# Fitting a minibinder to PRTRC system protein E

This site on PRTRC system protein E, from Actinomycetes, combines a hydrophobic patch of phenylalanines and proline with flanking arginines, lysines and acids. A binder has to cover the oily surface without stranding nearby charges away from water or a partner.

Target sequence: MASMVVPYRHDMGGHCGSGALRDLTEWAGIRWCDDTPDEGIVFALGGALDFSYVRSAHLRPPIYLVGRSADLEDEYLTRLGARFECRSTDDPDLGWKWVTEQIDAGTPVMVWTDIAELPYLRTRLSMSRHDVVIVGYDDDEELAFVVDNDRDTPQAVPYENLRKARASTGFPVPTRHTTYVVEWPRAAPDLGNAAQSAFRRSADAMQGSFVSAPITEGSDCEIQVRGLPGVSTFVEDLKRWPEIFDDDTLDGALFALSAFIEKAGTGGGLFRDLQARGCRRVAEELSFEPAFRAAEAAKSASELWTAVAHTAYERGADPRSRASGAASLAAQLPQTERRLAQALREAGNLPL

Starting minibinder, 86 residues: VDEYLKFMAYLWLDYYVEDEGVPEEQANRMARHLDDFFKFVDEKAEDGEPTREPVDQFIEDFELSEDDAEVFRNAMYAFIRIFVGQ

Folding the sequences together gives this model.
Amino acid sequence: MASMVVPYRHDMGGHCGSGALRDLTEWAGIRWCDDTPDEGIVFALGGALDFSYVRSAHLRPPIYLVGRSADLEDEYLTRLGARFECRSTDDPDLGWKWVTEQIDAGTPVMVWTDIAELPYLRTRLSMSRHDVVIVGYDDDEELAFVVDNDRDTPQAVPYENLRKARASTGFPVPTRHTTYVVEWPRAAPDLGNAAQSAFRRSADAMQGSFVSAPITEGSDCEIQVRGLPGVSTFVEDLKRWPEIFDDDTLDGALFALSAFIEKAGTGGGLFRDLQARGCRRVAEELSFEPAFRAAEAAKSASELWTAVAHTAYERGADPRSRASGAASLAAQLPQTERRLAQALREAGNLPL
Amino acid sequence: VDEYLKFMAYLWLDYYVEDEGVPEEQANRMARHLDDFFKFVDEKAEDGEPTREPVDQFIEDFELSEDDAEVFRNAMYAFIRIFVGQ
């Protein structure tokens, strides 16, 4: 039981979930396309495009935005044809046993961590729902070897630190030693079928055909909305922020808006940049014009979200001027997001 | 400290160190100081003795270098004004 390390190639990515899954797909020798794995195709095949907006007096600042579904990892693994379990436990020894069994079999393992408990951190853009990949361990040194989207090399993490990171009650959800136990397939399934299924799921999420659980649980909210109706409600609410909030709260809400769009591990443009990249790779591989149109719609949405974020973030500018500018740009979001959802619907339904 | 507010503080600090051009090694120390700061604040609250000036008390108690103290104080004073209130 001394030690085991799995050979593993790592590239940094825009989002900890799709970045980890891109690396794992490459490790498994699975290729959706003939070239180097692209994080964007992983995100798009996760069917993960979504939108949620919360305003609640219980939050400081009192708003929260999310641009991806909670189930990206599960949906991607399903479309990959993997057999897997997303296991959770409050027993740290059982959770560790799940990891060592995978590593001993020669398989890296993705887990949830609270990034605040990881000693190698150089920047802190993630939270308790942070995907990392354990690639090895050493019982004699009591070290785990961890690959993190935010670092370019494997990190040695003491068992004590990793145990805490895996037992966090932090934001947004408790980590509970959550472990993806995966049987990796030998090859990717048909890209066209997987992509169209994923495009339909993202269109369904935006058009309101099903409901994902919100990241913020069970609190009283003045507003809690999703999908395309949620985008419209957010845009109307943003216009009212100067009337609802004092200047300090408005400043904080505008900062949070910018961060949730551009910097909170979204890959830019509230995940719409990753979606655009994924749609384009699918379109290129399959010569599929509807996927090119979805890529262009996602790129347009990404650029608009980024413009809103940059206007909201202009530090030193008057918060009311920033709010007015952000609201003016955001007025285009309902139509822009509607076009994206429709393009994804068409790409999901039109014949290849 | 509320977990959402803690999450916002980490985001705020990351923006701050980037905007101010703080050297990477010092920026990494700021994140670790923030970890310790939240533990400090939580412990004081659990002891029934929350401090009125938690940033300054933390800097003093943990003996931050002058350079680190300057960056941490400026970032956290702005954060507290905007997100916590006086």
């Amino acid at each position: 039981m001394a030690s085991m390390v799995v050979p593993y190639r790592h590239d940094m990515g825009g989002h900890c979930g799709s970045g980890a899954l891109r690396d794992l797909t490459e490790w498994a020798g699975i290729r959706w396309c003939d070239d180097t794995p692209d994080e964007g195709i992983v995100f798009a095949l996760g069917g993960a495009l979504d939108f949620s907006y919360v305003r609640s007096a219980h939050l400081r600042p009192p708003i929260y935005l999310v641009g991806r579904s909670a189930d990206l990892e599960d949906e991607y693994l399903t479309r990959l044809g993997a057999r897997f379990e997303c296991r959770s436990t409050d027993d740290p020894d059982l959770g560790w046993k799940w990891v060592t069994e995978q590593i001993d079999a020669g398989t890296p393992v993705m887990v949830w961590t609270d990034i605040a408990e990881l000693p190698y951190l150089r920047t802190r853009l993630s939270m308790s729902r942070h995907d990392v990949v354990i690639v090895g361990y050493d019982d004699d040194e009591e070290l785990a070897f961890v690959v993190d989207n935010d670092r370019d090399t494997p990190q040695a993490v003491p068992y004590e630190n990793l145990r805490k990171a895996r037992a966090s009650t932090g934001f947004p959800v408790p980590t509970r030693h959550t472990t993806y136990v995966v049987e990796w397939p030998r090859a990717a399934p048909d890209l066209g079928n997987a992509a169209q299924s994923a495009f339909r799921r993202s269109a369904d999420a935006m058009q309101g055909s099903f409901v994902s659980a919100p990241i913020t649980e069970g609190s009283d909210c003045e507003i809690q909305v999703r999908g395309l109706p949620g985008v419209s409600t957010f845009v109307e609410d943003l216009k009212r922020w100067p009337e609802i909030f004092d200047d300090d709260t408005l400043d904080g809400a505008l900062f949070a808006l910018s961060a949730f769009i551009e910097k909170a591990g979204t890959g830019g443009g509230l995940f719409r940049d990753l979606q655009a990249r994924g749609c384009r790779r699918v379109a290129e591989e399959l010569s599929f014009e509807p996927a090119f149109r979805a890529a262009e719609a996602a790129k347009s949405a990404s650029e608009l979200w980024t413009a809103v974020a940059h206007t909201a973030y202009e530090r030193g500018a008057d918060p009311r001027s920033r709010a007015s500018g952000a609201a003016s740009l955001a007025a285009q979001l309902p139509q822009t997001e509607r076009r994206l959802a429709q393009a994804l619907r068409e790409a999901g339904n039109l014949p290849l | 400290v509320d977990e959402y507010l803690k999450f916002m503080a980490y985001l705020w600090l990351d923006y701050y160190v980037e905007d101010e051009g703080v050297p990477e090694e010092q920026a990494n120390r700021m994140a670790r100081h923030l970890d310790d700061f939240f533990k400090f604040v939580d412990e004081k609250a659990e002891d029934g003795e929350p401090t009125r000036e938690p940033v300054d008390q933390f800097i003093e108690d943990f003996e931050l270098s002058e350079d680190d103290a300057e960056v941490f104080r400026n970032a956290m004073y702005a954060f507290i004004r905007i997100f916590v209130g006086q």

All structures and binding effects were computed, not measured. Each variant was built on and compared with the best design so far, called the parent.

## 1. Y15D and D35K

With Y15D and D35K, the design became a tighter predicted binder, and the new parent. Binder D15 kept the tyrosine's contacts with target F255 and Y313 while adding salt bridges to K263 and R315. Binder position 35 switched its salt bridge from target R124 to E117. Better charge pairing may have helped, though neither edit was isolated.

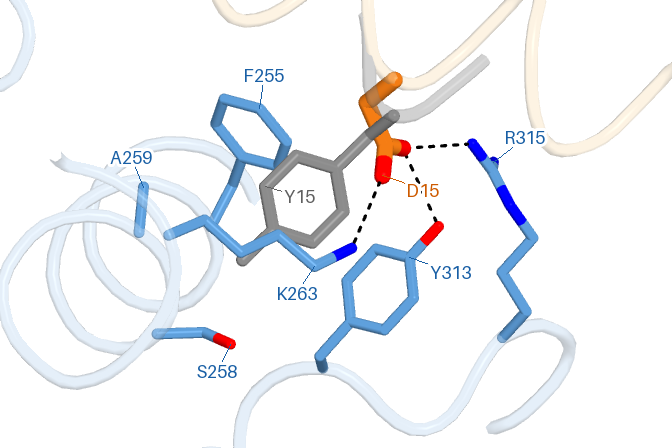
Y15D near target F255, K263, Y313 and R315, with the old side chain gray, the new one orange and target residues blue. Throughout, dashed lines are the polar contacts of just the one model drawn; the text counts only contacts that most of the models share.

## 2. E18G and I82N

Once E18G and I82N were made, the modelled interaction was severely undermined. Glycine erased a salt bridge to target R124 and may have loosened the binder's first helix. Asparagine hydrogen-bonded to target D251, where isoleucine had provided nonpolar contact.

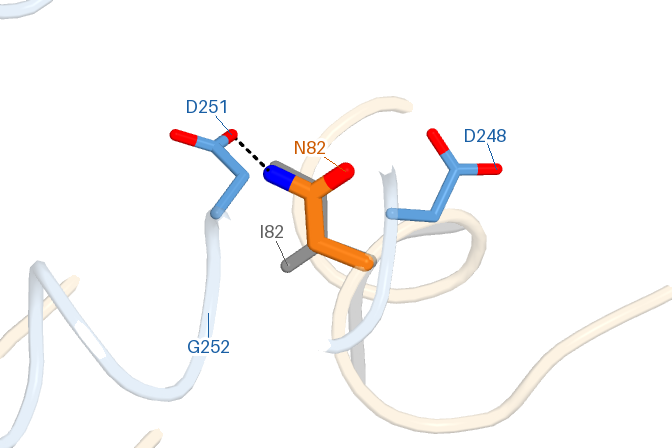
I82N beside target D248, D251 and G252.

## 3. F7N, M8I and N28D

For the F7N, M8I and N28D variant, predicted affinity declined sharply. Binder N7 lost the ring's contacts with target F171 and F260, I8 traded target F255 and A256 for F260, and D28 had no steady partner. Putting a small polar group against the aromatic patch was a plausible cause.

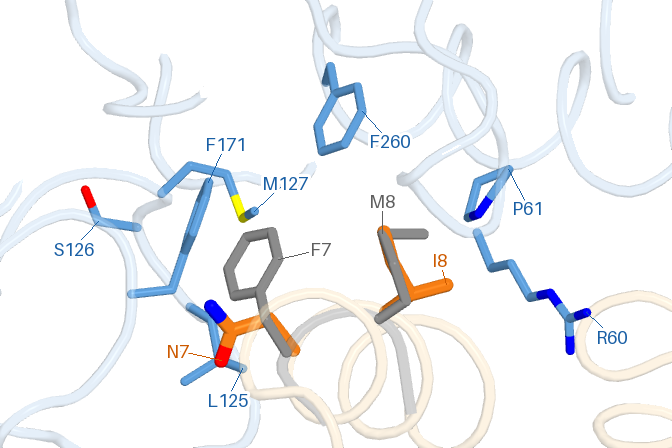
F7N and M8I among target P61, M127, F171 and F260.

## 4. L5I, Y10Q and V84I

L5I, Y10Q and V84I amounted to a large predicted setback. Binder Y10 had rested against target A116 and L121, whereas glutamine hydrogen-bonded to S126. Both isoleucines met target R60 much as their predecessors had, so the lost ring was the most visible suspect.

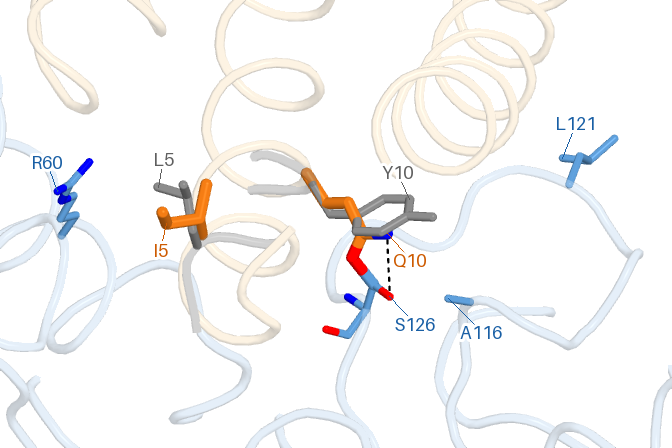
Y10Q and L5I with target R60, A116, L121 and S126.

## 5. Y10F and F83I

With Y10F and F83I in the sequence, expected affinity was lower. Binder F10 kept target A116 but exchanged L121 for S126. Binder I83 still touched target P61 and G252 but no longer reached F255. Either shift could have weakened the hydrophobic fit.

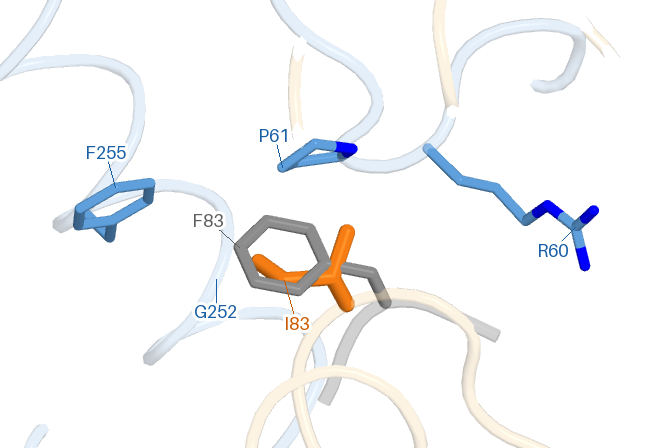
F83I near target P61, G252 and F255.

## 6. L5Y and N28W

Introducing L5Y and N28W gave a weaker predicted binder. Tryptophan spread across target Y120, L121 and R122, where asparagine had made little contact. However, binder Y5 only grazed target R60, and binder F7 and Y10 lost target M127 and A116, respectively. The added bulk may have disturbed the fit elsewhere.

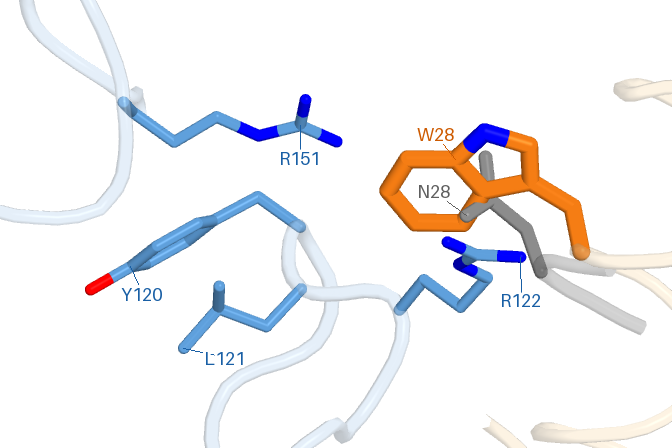
N28W alongside target Y120, L121 and R122.

## 7. E3Q, W12Y and F62Y

Making E3Q, W12Y and F62Y undermined the computed interaction. Binder Q3 stayed against target G170 and F171, Y12 stayed against target F255, and position 62 still had no steady partner. Binder Y10 and A27 lost contacts, but those at the edited positions did not explain the decline.

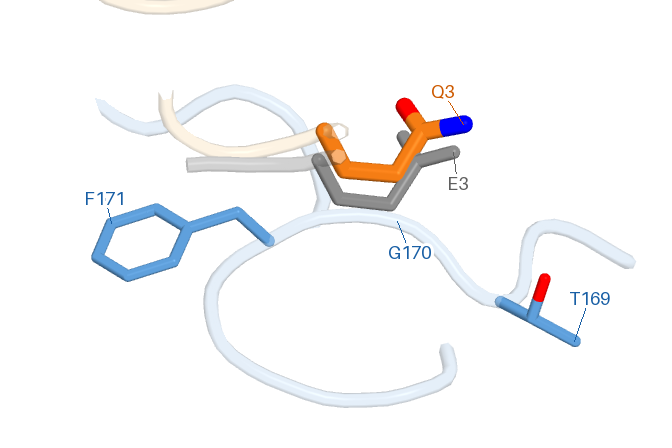
E3Q beside target T169, G170 and F171.

## 8. D15A, K35H and P54L

For D15A, K35H and P54L, predicted affinity improved, and this variant became the parent. Binder A15 gave up its salt bridges yet still touched target F255 and Y313. Binder H35 replaced a salt bridge with hydrogen bonds to target E117 and the A116 backbone, while L54 made no steady target contact.

Alanine favors helices and avoids the cost of stripping water from a charge, which may have outweighed the lost bridges. Any of the edits could have contributed, however.

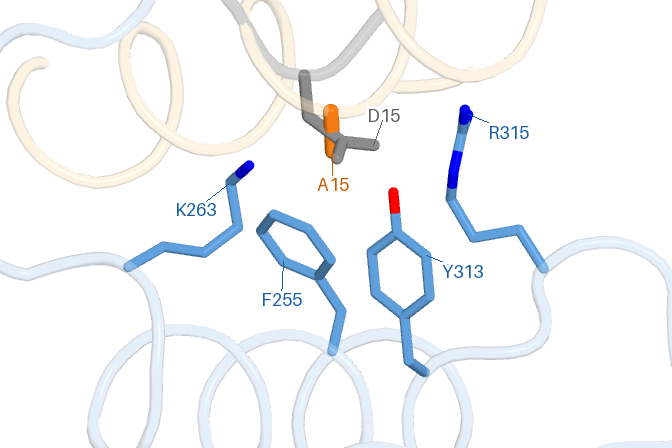
D15A among target F255, K263, Y313 and R315.

## 9. M8W, D19E and F83I

Together, M8W, D19E and F83I were predicted to be neutral, so the parent stayed. Binder W8 kept methionine's partners and added target A259, while E19 preserved the hydrogen bond to target Y313. Binder I83 again lost target F255, so gains and losses may have cancelled.

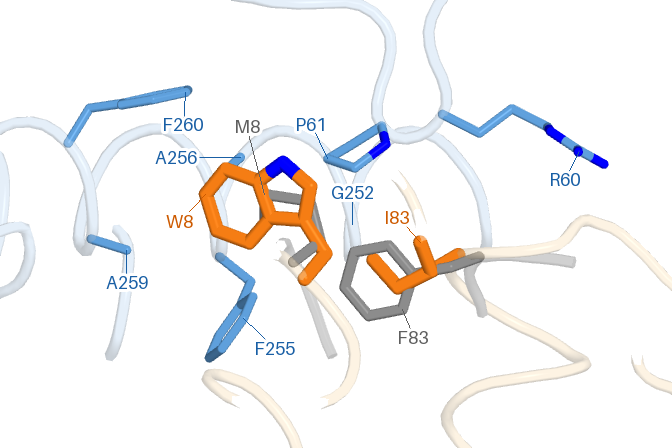
M8W and F83I around target P61, F255, A259 and F260.

## 10. D2N, Y4R and E24Q

Once D2N, Y4R and E24Q were in place, computed affinity was lower. Binder R4 hydrogen-bonded to the target backbone but lost tyrosine's packing against R60, P61 and F260. Binder N2 remained marginal, and Q24 gained a hydrogen bond to target T123. The new polar contacts apparently could not replace the ring.

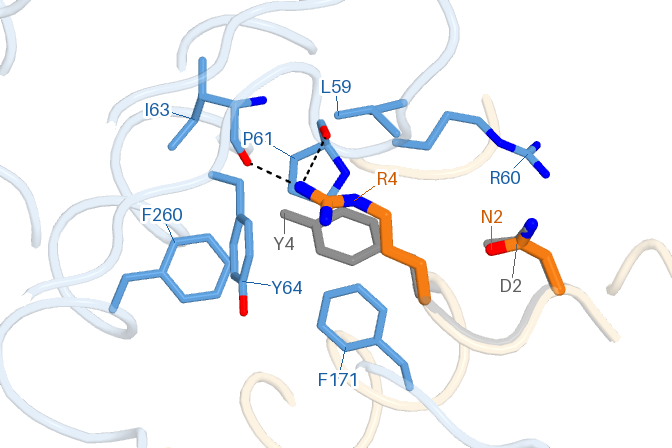
Y4R and D2N near target R60, P61, I63 and F260.

## 11. F7M, N28D and D61E

With F7M, N28D and D61E, predicted binding was neither tighter nor weaker, and the parent was retained. Binder M7 lost target M127 but held F171 and F260, suggesting that a flexible hydrophobic chain could substitute for a ring. Binder D28 only brushed target R122, and E61 had no steady partner.

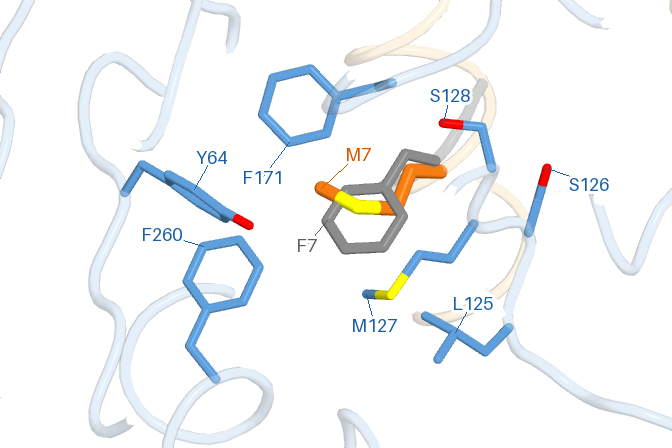
F7M among target M127, F171 and F260.

## 12. L5R and V84I

After L5R and V84I, the modelled interaction weakened. Binder R5 scarcely reached target R60, which leucine had lain against, and I84 lost valine's faint contact there. The salt bridge from binder E49 to R60 also disappeared. A poorer fit around this arginine, perhaps compounded by charge repulsion, could explain the drop.

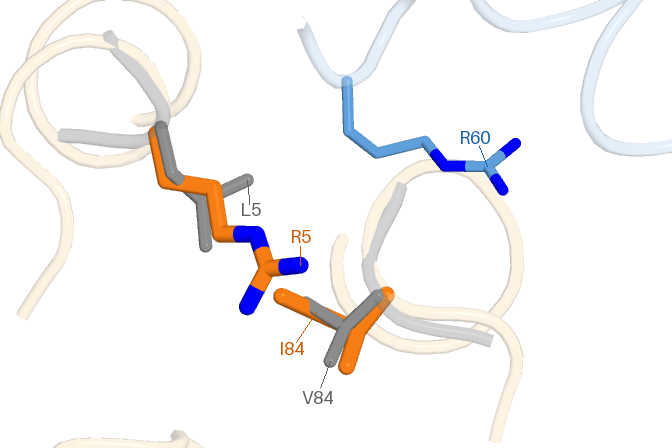
L5R and V84I with target R60.

## 13. L5F and R81V

For the L5F and R81V variant, expected affinity declined. Phenylalanine maintained contact with target R60, but valine could not reproduce binder R81's salt bridge to target D248. That lost pair was a likely contributor, although contacts along the binder's first helix also shifted.

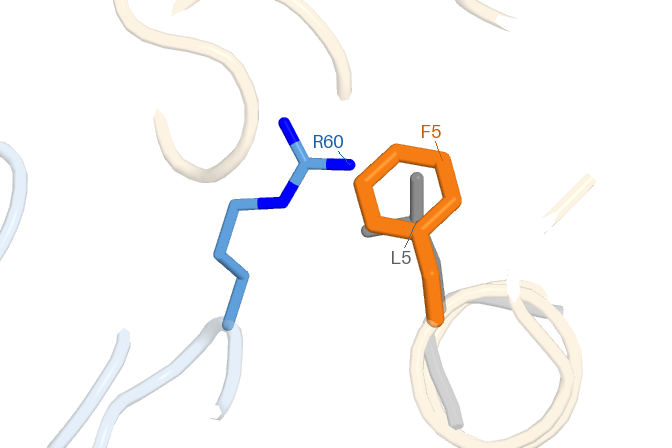
L5F beside target R60.

## 14. F7Y and N28D

F7Y and N28D made a neutral change in the prediction and were not carried forward. Tyrosine retained target M127, F171 and F260, suggesting room for its hydroxyl. Binder D28 stayed against target R122 and added a hydrogen bond to T123, without evident benefit.

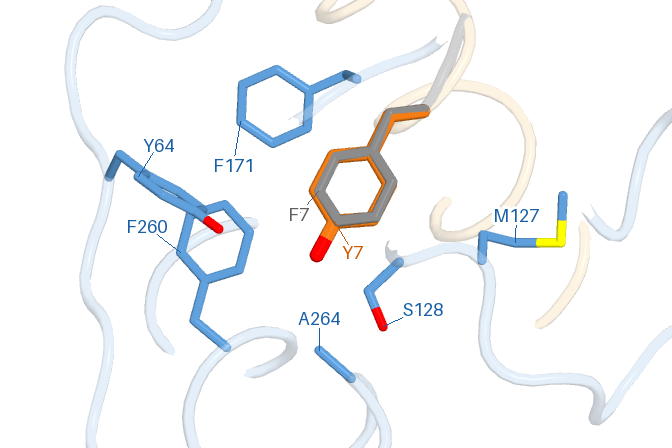
F7Y near target M127, F171 and F260.

## 15. E18K and A31S

With E18K and A31S in the sequence, predicted affinity was essentially unchanged, leaving the parent in place. Lysine lost the salt bridge to target K263 and sat near the like-charged R124. Serine hydrogen-bonded to the backbone of target T123. Either that compensated, or the bridge mattered little.

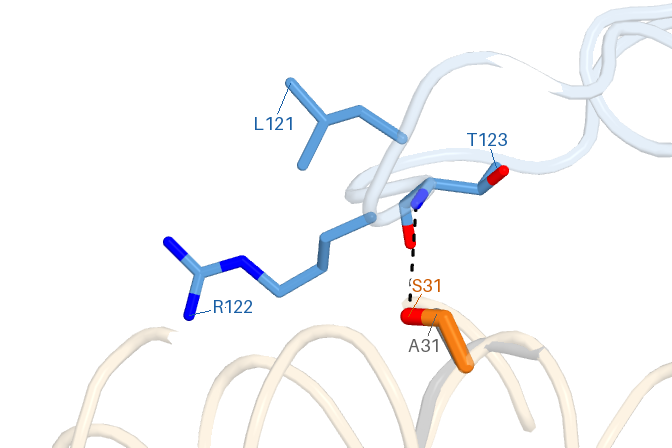
A31S alongside target L121, R122 and T123.

## 16. F7I, D14N and R32H

Introducing F7I, D14N and R32H left modelled binding about as tight as before, so the parent stood. Binder I7 kept only target F171, and N14 lost its links to target R124 and K263. Binder H32 gained a hydrogen bond to the backbone of target L121, though the contacts did not fully explain this tolerance.

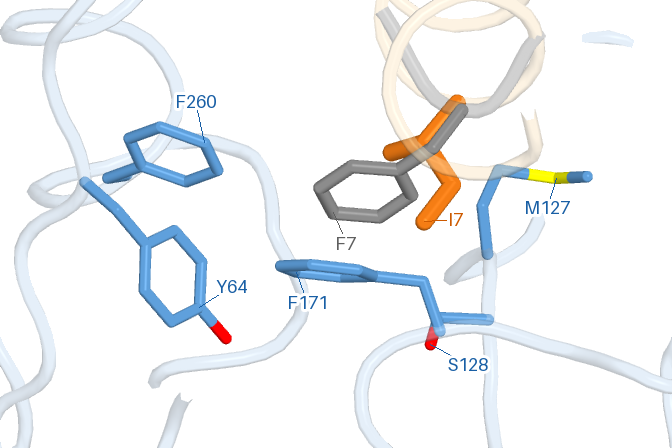
F7I with target M127, F171 and F260.

## 17. D19F, H35M and V84E

Once D19F, H35M and V84E were made, the predicted interaction was undermined. Binder F19 lost the hydrogen bond to target Y313, and M35 lost those to target A116 and E117. A new salt bridge from binder E84 to target R60 apparently did not make up the difference.

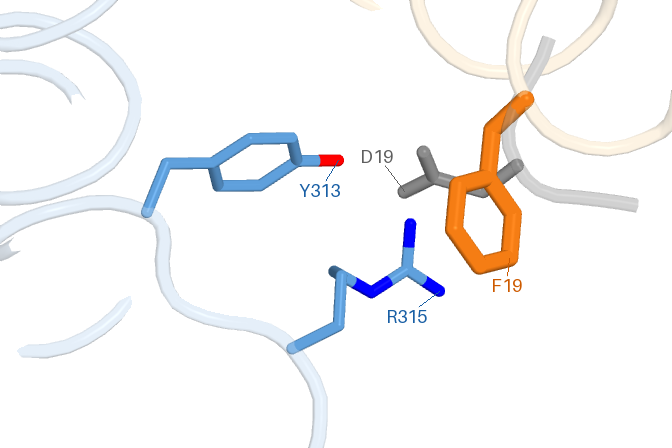
D19F beside target Y313 and R315.

## What this target wants from a binder

Variant 8 was the best design, with far better predicted binding than the start. Its net edits were Y15A, D35H and P54L.

Final sequence: VDEYLKFMAYLWLDAYVEDEGVPEEQANRMARHLHDFFKFVDEKAEDGEPTRELVDQFIEDFELSEDDAEVFRNAMYAFIRIFVGQ

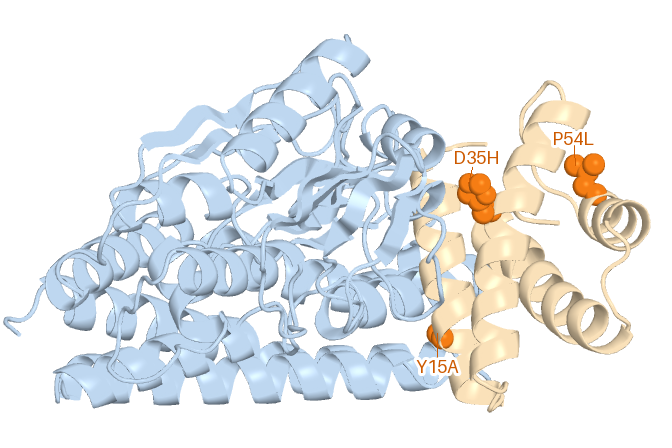
The final complex, with the target pale blue, the binder pale orange and side chains that differ from the start as orange spheres.

The predictions favor a hydrophobic face on the binder's first helix, where Y4, F7, M8, L11 and W12, joined by F83 from the fourth helix, covered target P61, F171, F255 and F260. Binder position 7 accepted methionine, tyrosine or isoleucine, and position 8 tolerated tryptophan. Tyrosines at 4 and 10 and leucine at 5 look worth keeping, since every variant replacing them fared worse. At 15, the favored designs carried something smaller than tyrosine.

Around that face, the predictions favor matched polar groups: binder H35 at target A116 and E117, an acid at binder 19 for target Y313, and binder R81 opposite target D248. The binder's acids at 14 and 18 appeared more negotiable.

The predictions argue against asparagine at binder 7 or 82, glycine at 18, and hydrophobic replacements for those matched polar groups. Because edits always came in combination, these preferences remain inferences.